User: The target is a Gfo/Idh/MocA family oxidoreductase from a Candidatus Bathyarchaeota archaeon.

Target sequence: MNTYRGVIIGCGPRAHDHAVAYRNCKQAEFVTVADIDEGRARNFSEKYGVRYYLNAEEMVEQEKPDIVTIATKEEPRCQLTIMAARYGVMAIVAEKPMASNISEARRMVKV

Starting antibody Fv, numbered sequentially along each chain: VH: EVQLVESGGGLVQPGGSLRLSCAASGYTIERLVINWVRQAPGKGLEWVGWIAAATGLTTYAADFKRRFTFSLDTSKSTAYLQMNSLRAEDTAVYYCAKYGDQYEGGSIYLDVWGQGTLVTVSS VL: DIQLTQSPSSLSASVGDRVTITCSASQDINKNLNWYQQKPGKAPKVLIYFADTLESGVPSRFSGSGSGTDFTLTISSLQPEDFATYYCQQDWNTPFTFGQGTKVEIK

Co-folded model of the target and the binder:
């Protein structure tokens, strides 16, 4: 049984909830993260033991993920969603702040 | 709850090799980042590095990069520290530890530690 | 590498004393500083993380403060079980270095 490969775009506080959701899911894992701020990306990379990128499109192109999780602030979310869709990924998770994201992540883990 | 247990310590001659084990229980080693920290007798704590079970990625403190190697056997829920070219100054208790679950400010503190295993490098 | 210097290296105190331990970083580490307690023959135990957040189950007599380069661990009223060695540790950047330790002894 294959594990779905996810990536996380945006390494701010909200991204940690998505990382926890992946870690609680037997059927999926996240393999890399991206943030334009290298400090946030590196800290997230160290916490979860994944590689990081400074460019989200480069990450999606190189990693060819099944799932793209967008955990950025609202402004870039639409453009990142459109970019991920152009690469034909299996699923895009683009969620609002913590409360909404936690509920969605919990249901995904149970599936 | 996660528990970590080190083993494999003992007496070894200078230049020798030793492999330490860190057995995890309380679920999914595959989701952990296992840190190694050592403490020479009567001395302070020194971070050796970590290995991420999900990715196989490793990071070593510079002094250990060439002589120490981390590895994993996920089927046994065990992380390994292979130590080569051992020196007297490598004499220490070796701990494995994992990061805490809290995410305030991106904190990466170590909340669960094993009991440690003693390595003695002596003629 | 980020160096952490603890002060003092050791101290003697009586039960009930207020104890203050400092940790200075060689560069700005924001609030990425943790405090551990270690008793003889035991593994370290985290007390405080992110400079001032108390770990669950740790008595409220322990507190932390600071940001940037200067950090403090305070024990408001020393108890018999608090005689131990205390370490600060930074998690800002690898290698994740520790201070040299502060041994708190019975006067």
């Amino acid at each position: 049984m294959n594990t779905y490969r996810g990536v996380i775009i945006g390494c701010g506080p909200r991204a940690h909830d998505h990382a926890v959701a992946y870690r609680n899911c037997k059927q999926a894992e996240f393999v890399t993260v991206a943030d334009i701020d290298e400090g946030r990306a590196r800290n997230f990379s160290e916490k979860y033991g994944v590689r990081y990128y400074l460019n989200a499109e480069e990450m999606v192109e190189q990693e060819k993920p099944d799932i793209v999780t967008i955990a950025t602030k609202e402004e870039p979310r639409c453009q990142l969603t459109i970019m991920a869709a152009r690469y034909g990924v299996m699923a895009i998770v683009a969620e609002k702040p913590m409360a909404s994201n936690i509920s969605e992540a919990r249901r995904m883990v149970k599936v | 709850e996660v528990q970590l247990v080190e083993s494999g310590g003992g007496l070894v001659q200078p230049g020798g090799s030793l492999r330490l084990s860190c057995a995890a229980s309380g679920y999914t080693i595959e989701r952990l980042v296992i840190n190694w920290v050592r403490q020479a007798p009567g001395k302070g704590l020194e971070w050796v590095g970590w290995i991420a079970a999900a990715t196989g990625l490793t990071t070593y403190a510079a002094d250990f990069k060439r002589r120490f190697t981390f590895s994993l056997d996920t089927s046994k829920s065990t992380a390994y520290l292979q130590m080569n070219s051992l020196r007297a100054e490598d004499t220490a208790v070796y701990y494995c530890a994992k990061y805490g679950d809290q995410y305030e400010g991106g904190s990466i503190y170590l909340d669960v530690w094993g009991q440690g295993t003693l390595v003695t490098v002596s003629s | 590498d980020i160096q952490l210097t603890q002060s003092p290296s050791s101290l003697s105190a009586s039960v009930g004393d207020r104890v203050t331990i400092t940790c200075s970083a060689s560069q700005d580490i924001n609030k990425n500083l943790n405090w551990y307690q270690q008793k003889p023959g035991k593994a370290p135990k985290v007390l405080i993380y992110f400079a001032d957040t108390l770990e669950s189950g740790v008595p409220s007599r322990f507190s932390g403060s600071g940001s940037g380069t200067d950090f403090t661990l305070t024990i408001s009223s020393l108890q018999p079980e608090d005689f131990a060695t205390y370490y600060c540790q930074q998690d800002w950047n690898t290698p994740f270095t520790f201070g040299q330790g502060t041994k708190v002894e019975i006067k």

Expert: All structures and binding outcomes here are predictions from modelled complexes, not measurements.

User: The first step is heavy Y103->F. This CDR-H3 tyrosine rests against the target's H16, V20 and K47. How does the mutation alter recognition?

Expert: Predicted recognition worsens, so the parent sequence stays. The variant has no reliable pose. Only a hydroxyl is removed, suggesting that it matters, though the starting contacts do not show why.

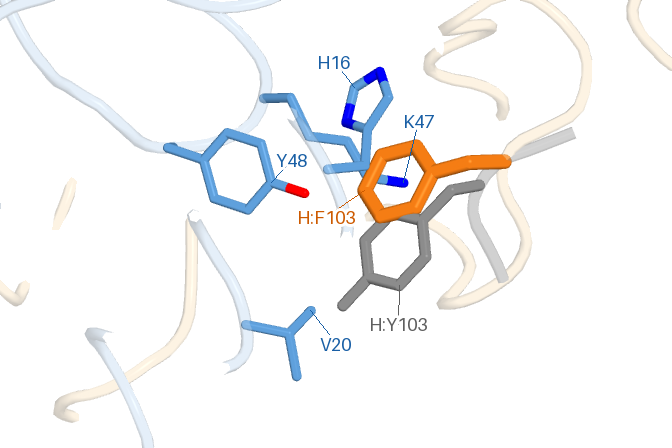
Heavy Y103->F near target H16, V20 and K47, with the old side chain gray, the new one orange and target residues blue. Dashes in these pictures mark polar contacts in a single prediction; a bond that most other predictions lack is treated as absent in the text.

User: Heavy V33, in CDR-H1, lies against target Y48. Does V33->Q bind more poorly than the parent sequence, or not?

Expert: No, predicted binding is comparable, and valine stays. Glutamine only grazes target R23 and Y48. The pose shifts, trading some contacts for others, which may explain the tie.

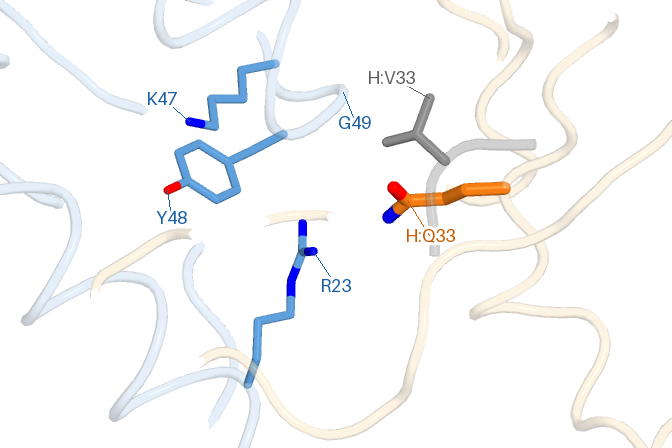
Heavy V33->Q beside target R23 and Y48.

User: Heavy W50, in CDR-H2, hydrogen-bonds to target E46 and covers both E46 and G49. Can you tell whether W50->H damages the interface?

Expert: Yes, predicted binding suffers, and the mutation is dropped. No dependable pose emerges. Histidine can donate a hydrogen bond, but its smaller ring may not reach or cover the same patch.

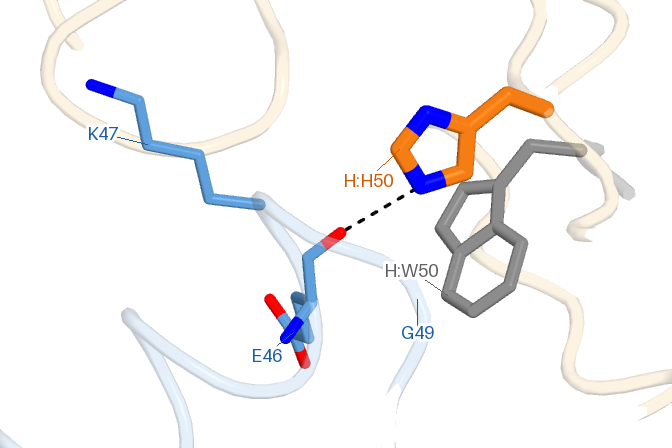
Heavy W50->H near target E46 and G49.

User: Next is heavy Y103->F/I108->Q. The tyrosine contacts target H16, V20 and K47, and the CDR-H3 isoleucine leans on target E46 and K47. How does affinity compare?

Expert: It is predicted to fall short of the parent sequence, which stands. The pose is again uncertain. Y103->F is already unfavorable alone, so this says little about glutamine.

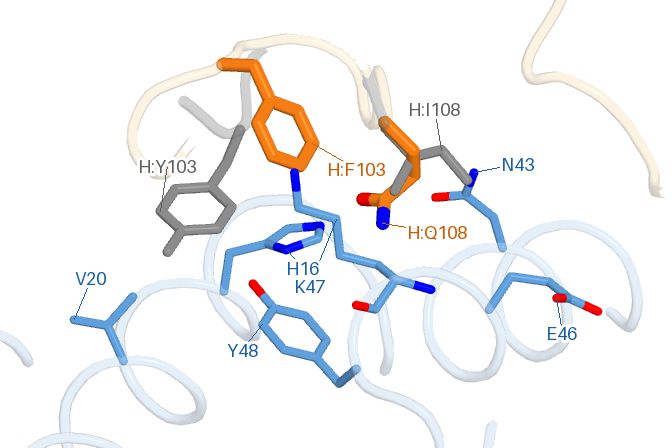
Heavy Y103->F/I108->Q laid onto the parent's pose, near target H16, V20, E46 and K47.

User: Heavy T59, in CDR-H2, brushes target E46, while heavy L110, in CDR-H3, has no steady target contact. True or false: T59->S/L110->F would outperform the parent sequence.

Expert: True, it is predicted to bind better and becomes the parent sequence. Serine still only brushes target E46, and phenylalanine makes no lasting contact, so the contacts leave this gain unexplained.

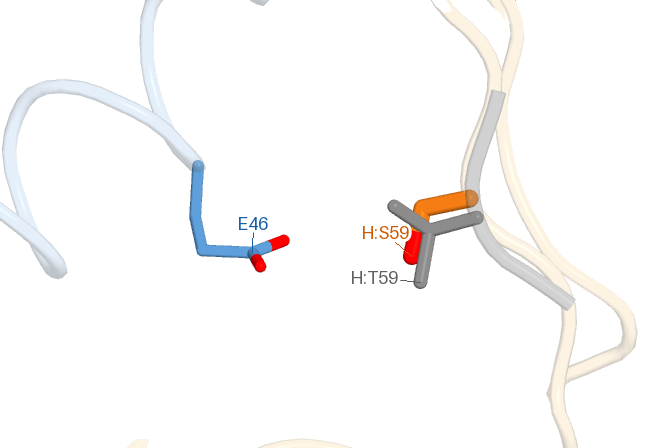
Heavy T59->S beside target E46.

User: Heavy A54, in CDR-H2, grazes target R23 and E29, and light F96, in CDR-L3, grazes target E46. Evaluate heavy A54->R/light F96->W: better, worse or equivalent?

Expert: A better binder in the predictions, and both mutations carry forward. Arginine forms a salt bridge with target E29 and hydrogen-bonds to the F30 backbone in the same strand. Tryptophan settles against target E46 and K47.

The pose shifts: heavy G100, G106 and S107 lose backbone hydrogen bonds, while heavy W50 and S59 gain bonds to target E46, and light D91 gains one to target K47. Charge pairing and a broader ring could both help, but their shares cannot be separated.

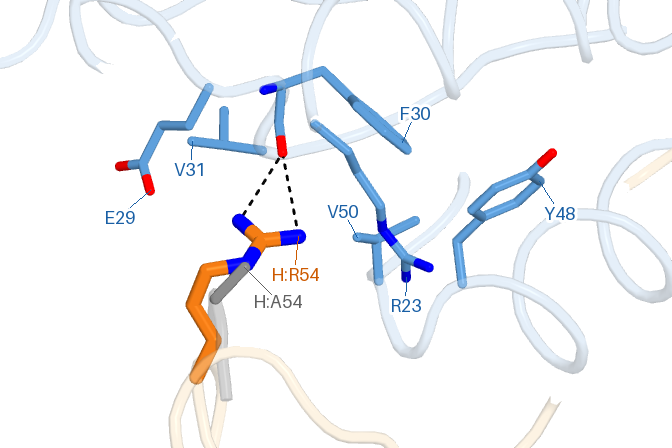
Heavy A54->R near target R23, E29 and F30.

User: Heavy V33 now only skims target R23, Y48 and G49. How does V33->I alter recognition?

Expert: Predicted recognition improves, giving a new parent sequence. Isoleucine sits against target Y48. Its extra carbon probably fills a small gap with nonpolar surface, whereas the polar glutamine tried earlier brings no gain.

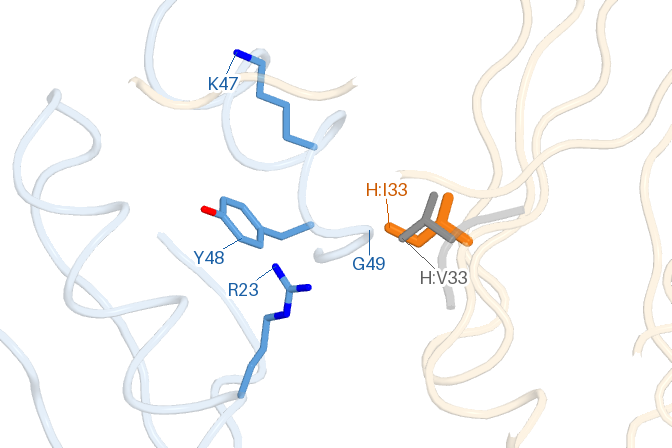
Heavy V33->I beside target R23, Y48 and G49.

User: Heavy L57, in CDR-H2, rests on target V50 and R51. Heavy G106, in CDR-H3, now makes a backbone hydrogen bond to target K47. Does L57->Y/G106->I bind more poorly, or not?

Expert: Yes, predicted binding is far poorer, and neither mutation is kept. Tyrosine retains the leucine's partners. Isoleucine touches target H16, but the bond to target K47 disappears, as does the one from light D91. A branched side chain may disturb a loop shape that glycine permits, though tyrosine could also contribute.

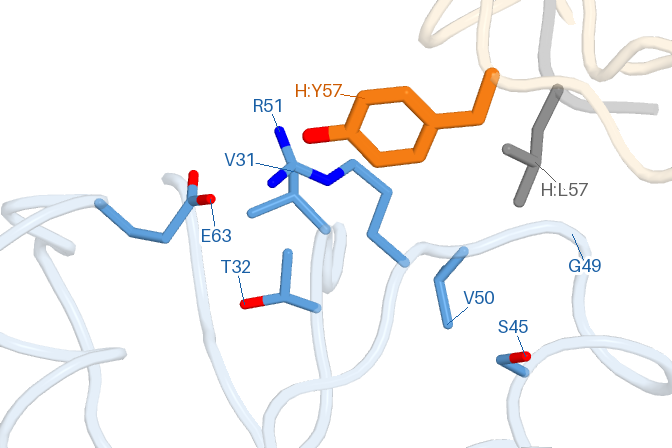
Heavy L57->Y near target V50 and R51.

User: Heavy A52, in CDR-H2, sits against target G49, and heavy R54 engages target E29 and F30. Can you tell whether A52->H/R54->Y damages the interface?

Expert: Yes, predicted binding suffers badly, so the parent sequence stays. Histidine still meets target G49, but tyrosine finds no stable partner. Losing the salt bridge and backbone bond is a plausible cause, and histidine may also crowd a space suited to alanine.

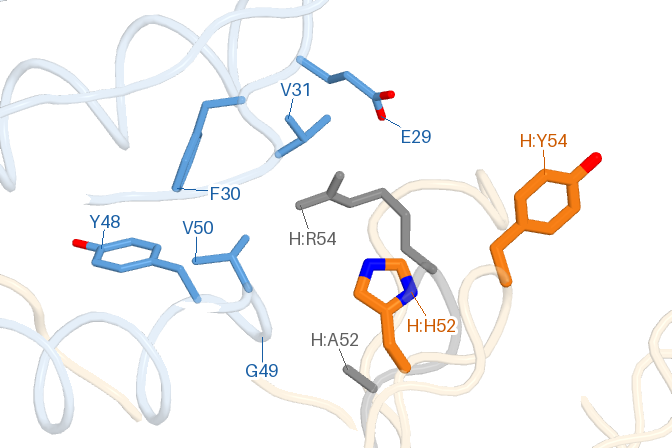
Heavy A52->H/R54->Y near target E29, F30 and G49.

User: Heavy R54->A/S59->T restores two starting residues. The arginine bonds to target E29 and F30, and the serine to target E46. How does affinity compare?

Expert: It is predicted to fall short and is set aside. Alanine merely brushes target R23, and threonine brushes target E46. The pose shifts, and heavy W50 and Y99 lose their bonds to the target's E46 backbone. Some contacts form elsewhere, but they apparently do not make up for the lost polar ones.

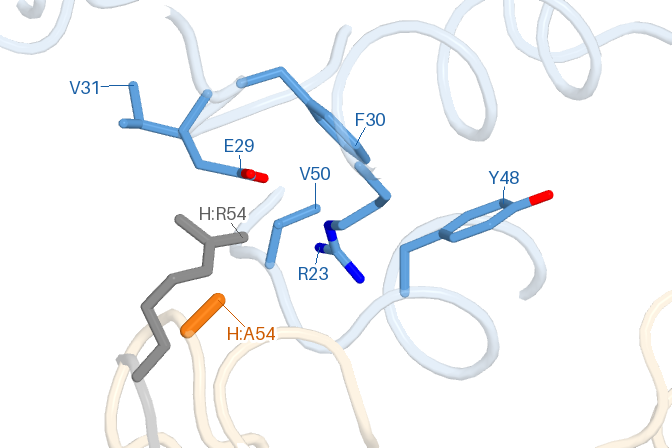
Heavy R54->A near target R23, E29 and F30.

User: Heavy T55, in CDR-H2, hydrogen-bonds to the backbone of target G49. Heavy G100, in CDR-H3, skims target R23. True or false: T55->P/G100->K would outperform the parent sequence.

Expert: False, it is predicted to bind far worse and is discarded. Proline only grazes the target's G49, V50 and R51 loop, and lysine holds no steady contact. Proline has neither a hydroxyl nor a backbone NH to donate, and lysine may be unwelcome near target R23. Either could account for the loss.

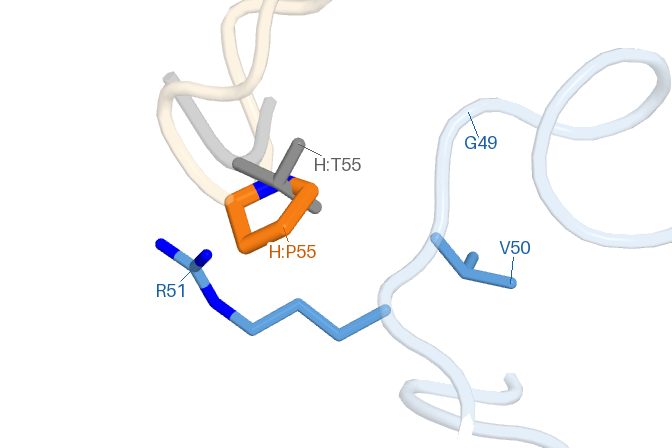
Heavy T55->P beside target G49, V50 and R51.

User: Heavy L57 lies on target V50 and R51, and heavy S59 bonds to target E46. Evaluate L57->E/S59->D: better, worse or equivalent?

Expert: A much worse binder in the predictions, so the parent sequence stands. With no trustworthy pose, the reason is tentative: aspartate could repel target E46, and glutamate would put a charge against nonpolar target V50.

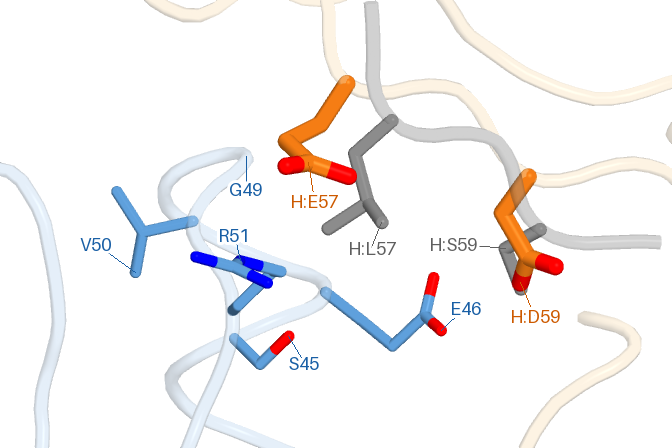
Heavy L57->E/S59->D near target E46, V50 and R51.

User: Heavy I33 contacts target Y48, and heavy R54 bonds to target E29 and F30. How does I33->V/R54->A alter recognition?

Expert: Predicted recognition worsens, and both reversions are dropped. Valine still reaches target Y48, but alanine scarcely meets target E29, and heavy Y99 loses its bond to the target's E46 backbone. Every replacement of this arginine accompanies a loss, which supports its role, although each comes with another mutation.

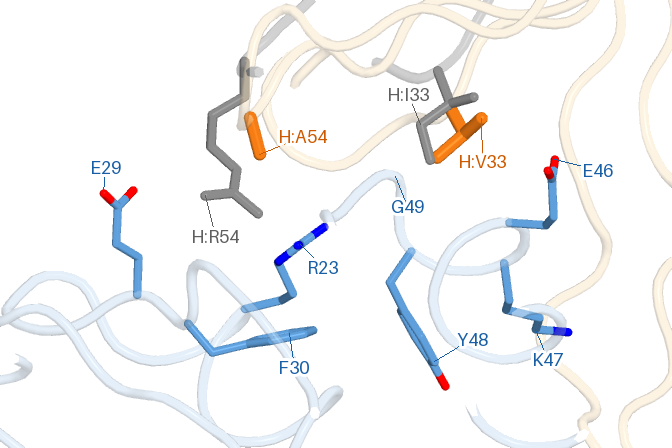
Heavy I33->V/R54->A near target E29, F30 and Y48.

User: Light T94, in CDR-L3, rests against target E46. Does T94->S bind more poorly, or not?

Expert: No, predicted binding is comparable, and threonine stays. Serine keeps that contact and adds a backbone hydrogen bond to target N43 without a clear benefit. The threonine methyl seems dispensable.

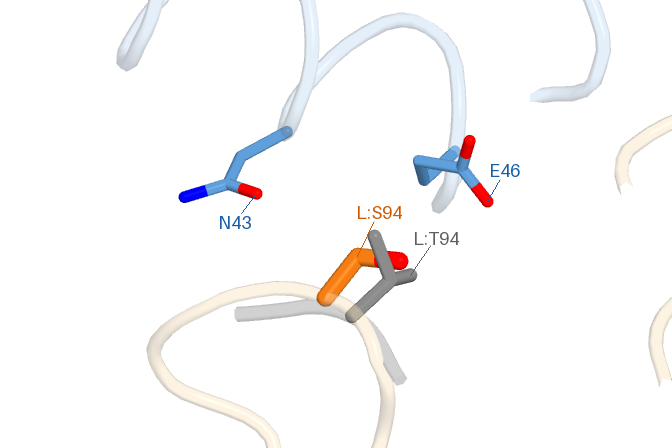
Light T94->S beside target N43 and E46.

User: Heavy L57 contacts target V50 and R51. Heavy Y99, in CDR-H3, bonds to the target's E46 backbone and lies along its K47. Can you tell whether L57->W/Y99->M damages the interface?

Expert: Yes, predicted binding suffers severely, and neither is kept. The model finds no convincing pose. Methionine lacks the tyrosine's ring and hydroxyl, and tryptophan may fit the leucine's site poorly, but neither effect is isolated.

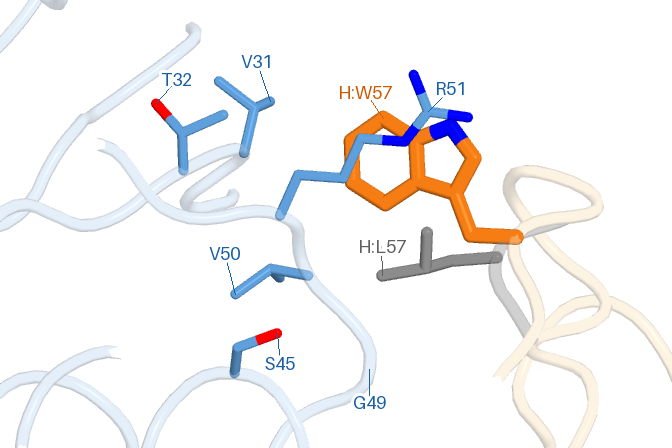
Heavy L57->W near target V50 and R51.

User: Heavy W50 now bonds to both the side chain and backbone of target E46, while covering E46 and G49. Light N93, in CDR-L3, bonds to target N43. How does heavy W50->Y/light N93->L compare in affinity?

Expert: It is predicted to fall far short, leaving the parent sequence in place. Tyrosine keeps the packing and backbone bond but loses the side-chain bond. Leucine touches target N43 without bonding. Heavy S59 and Y99 also lose their bonds to target E46, although light T94 gains one. The thinner hydrogen-bond network probably explains the drop.

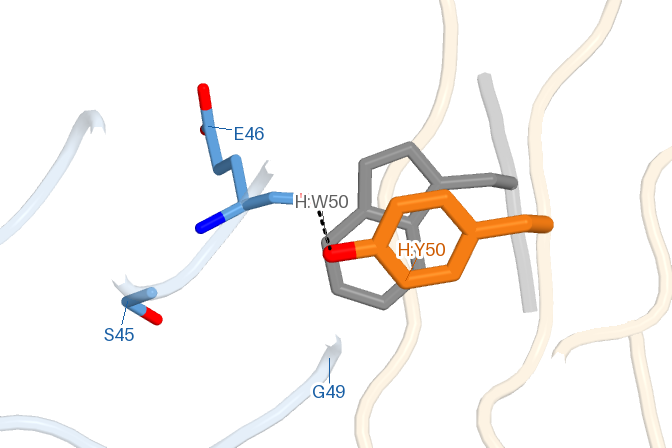
Heavy W50->Y beside target E46 and G49.

User: Heavy I108 leans on target K47, which light N32, in CDR-L1, only brushes. True or false: heavy I108->V/light N32->L would outperform the parent sequence.

Expert: True, it is predicted to bind better, and both mutations are kept. Valine and leucine contact target K47 much as their predecessors do, but light D91 gains a salt bridge with it. Reshaping the lysine's surroundings may let the charges meet, though neither mutation can be credited alone.

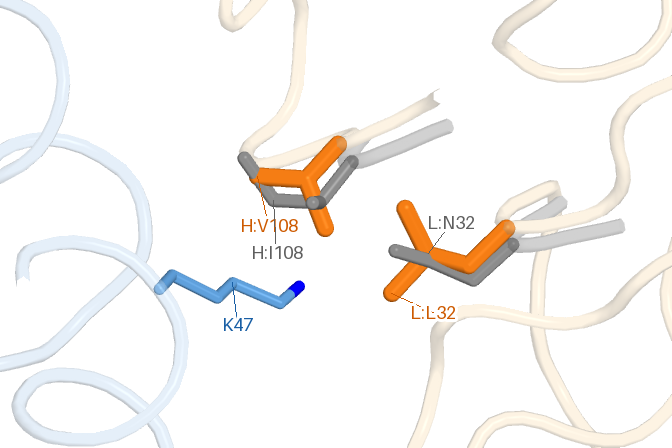
Heavy I108->V/light N32->L around target K47.

User: Which design is best overall?

Expert: The one carrying heavy V33->I/A54->R/T59->S/I108->V/L110->F and light N32->L/F96->W. It is predicted to bind far better than the start, with moderate confidence in the modelled interface.

Its sequence is: VH: EVQLVESGGGLVQPGGSLRLSCAASGYTIERLIINWVRQAPGKGLEWVGWIAARTGLTSYAADFKRRFTFSLDTSKSTAYLQMNSLRAEDTAVYYCAKYGDQYEGGSVYFDVWGQGTLVTVSS VL: DIQLTQSPSSLSASVGDRVTITCSASQDINKLLNWYQQKPGKAPKVLIYFADTLESGVPSRFSGSGSGTDFTLTISSLQPEDFATYYCQQDWNTPWTFGQGTKVEIK

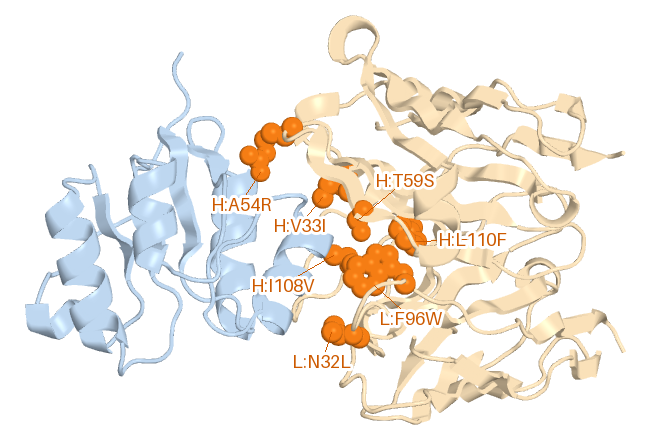
The final complex, with the target pale blue, the binder pale orange and side chains that differ from the start as orange spheres.

User: What does this target want from a binder?

Expert: The predictions favor a close fit around the target's helical E46, K47 and Y48. Target E46 suits neutral hydrogen-bond donors: heavy W50, S59 and Y99. Target K47 suits packing from heavy Y99, Y103, V108 and light W96, with a negative charge at light D91. Target Y48 suits nonpolar heavy I33, the clearest gain from a single mutation.

Around that core, the favored design pairs heavy R54 with target E29 and light N93 with target N43. It meets the target's G49 to R51 loop with small heavy A52, hydrogen-bonding T55 and aliphatic L57. Light position 94 accepts threonine or serine.

The predictions disfavor phenylalanine at heavy 103 and histidine at heavy 50. On the weaker evidence of paired mutations, they also argue against removing heavy R54, Y99 or light N93, and against tyrosine at heavy 50, proline at heavy 55, aromatic or acidic residues at heavy 57, aspartate at heavy 59, and large side chains at heavy 52, 100 and 106.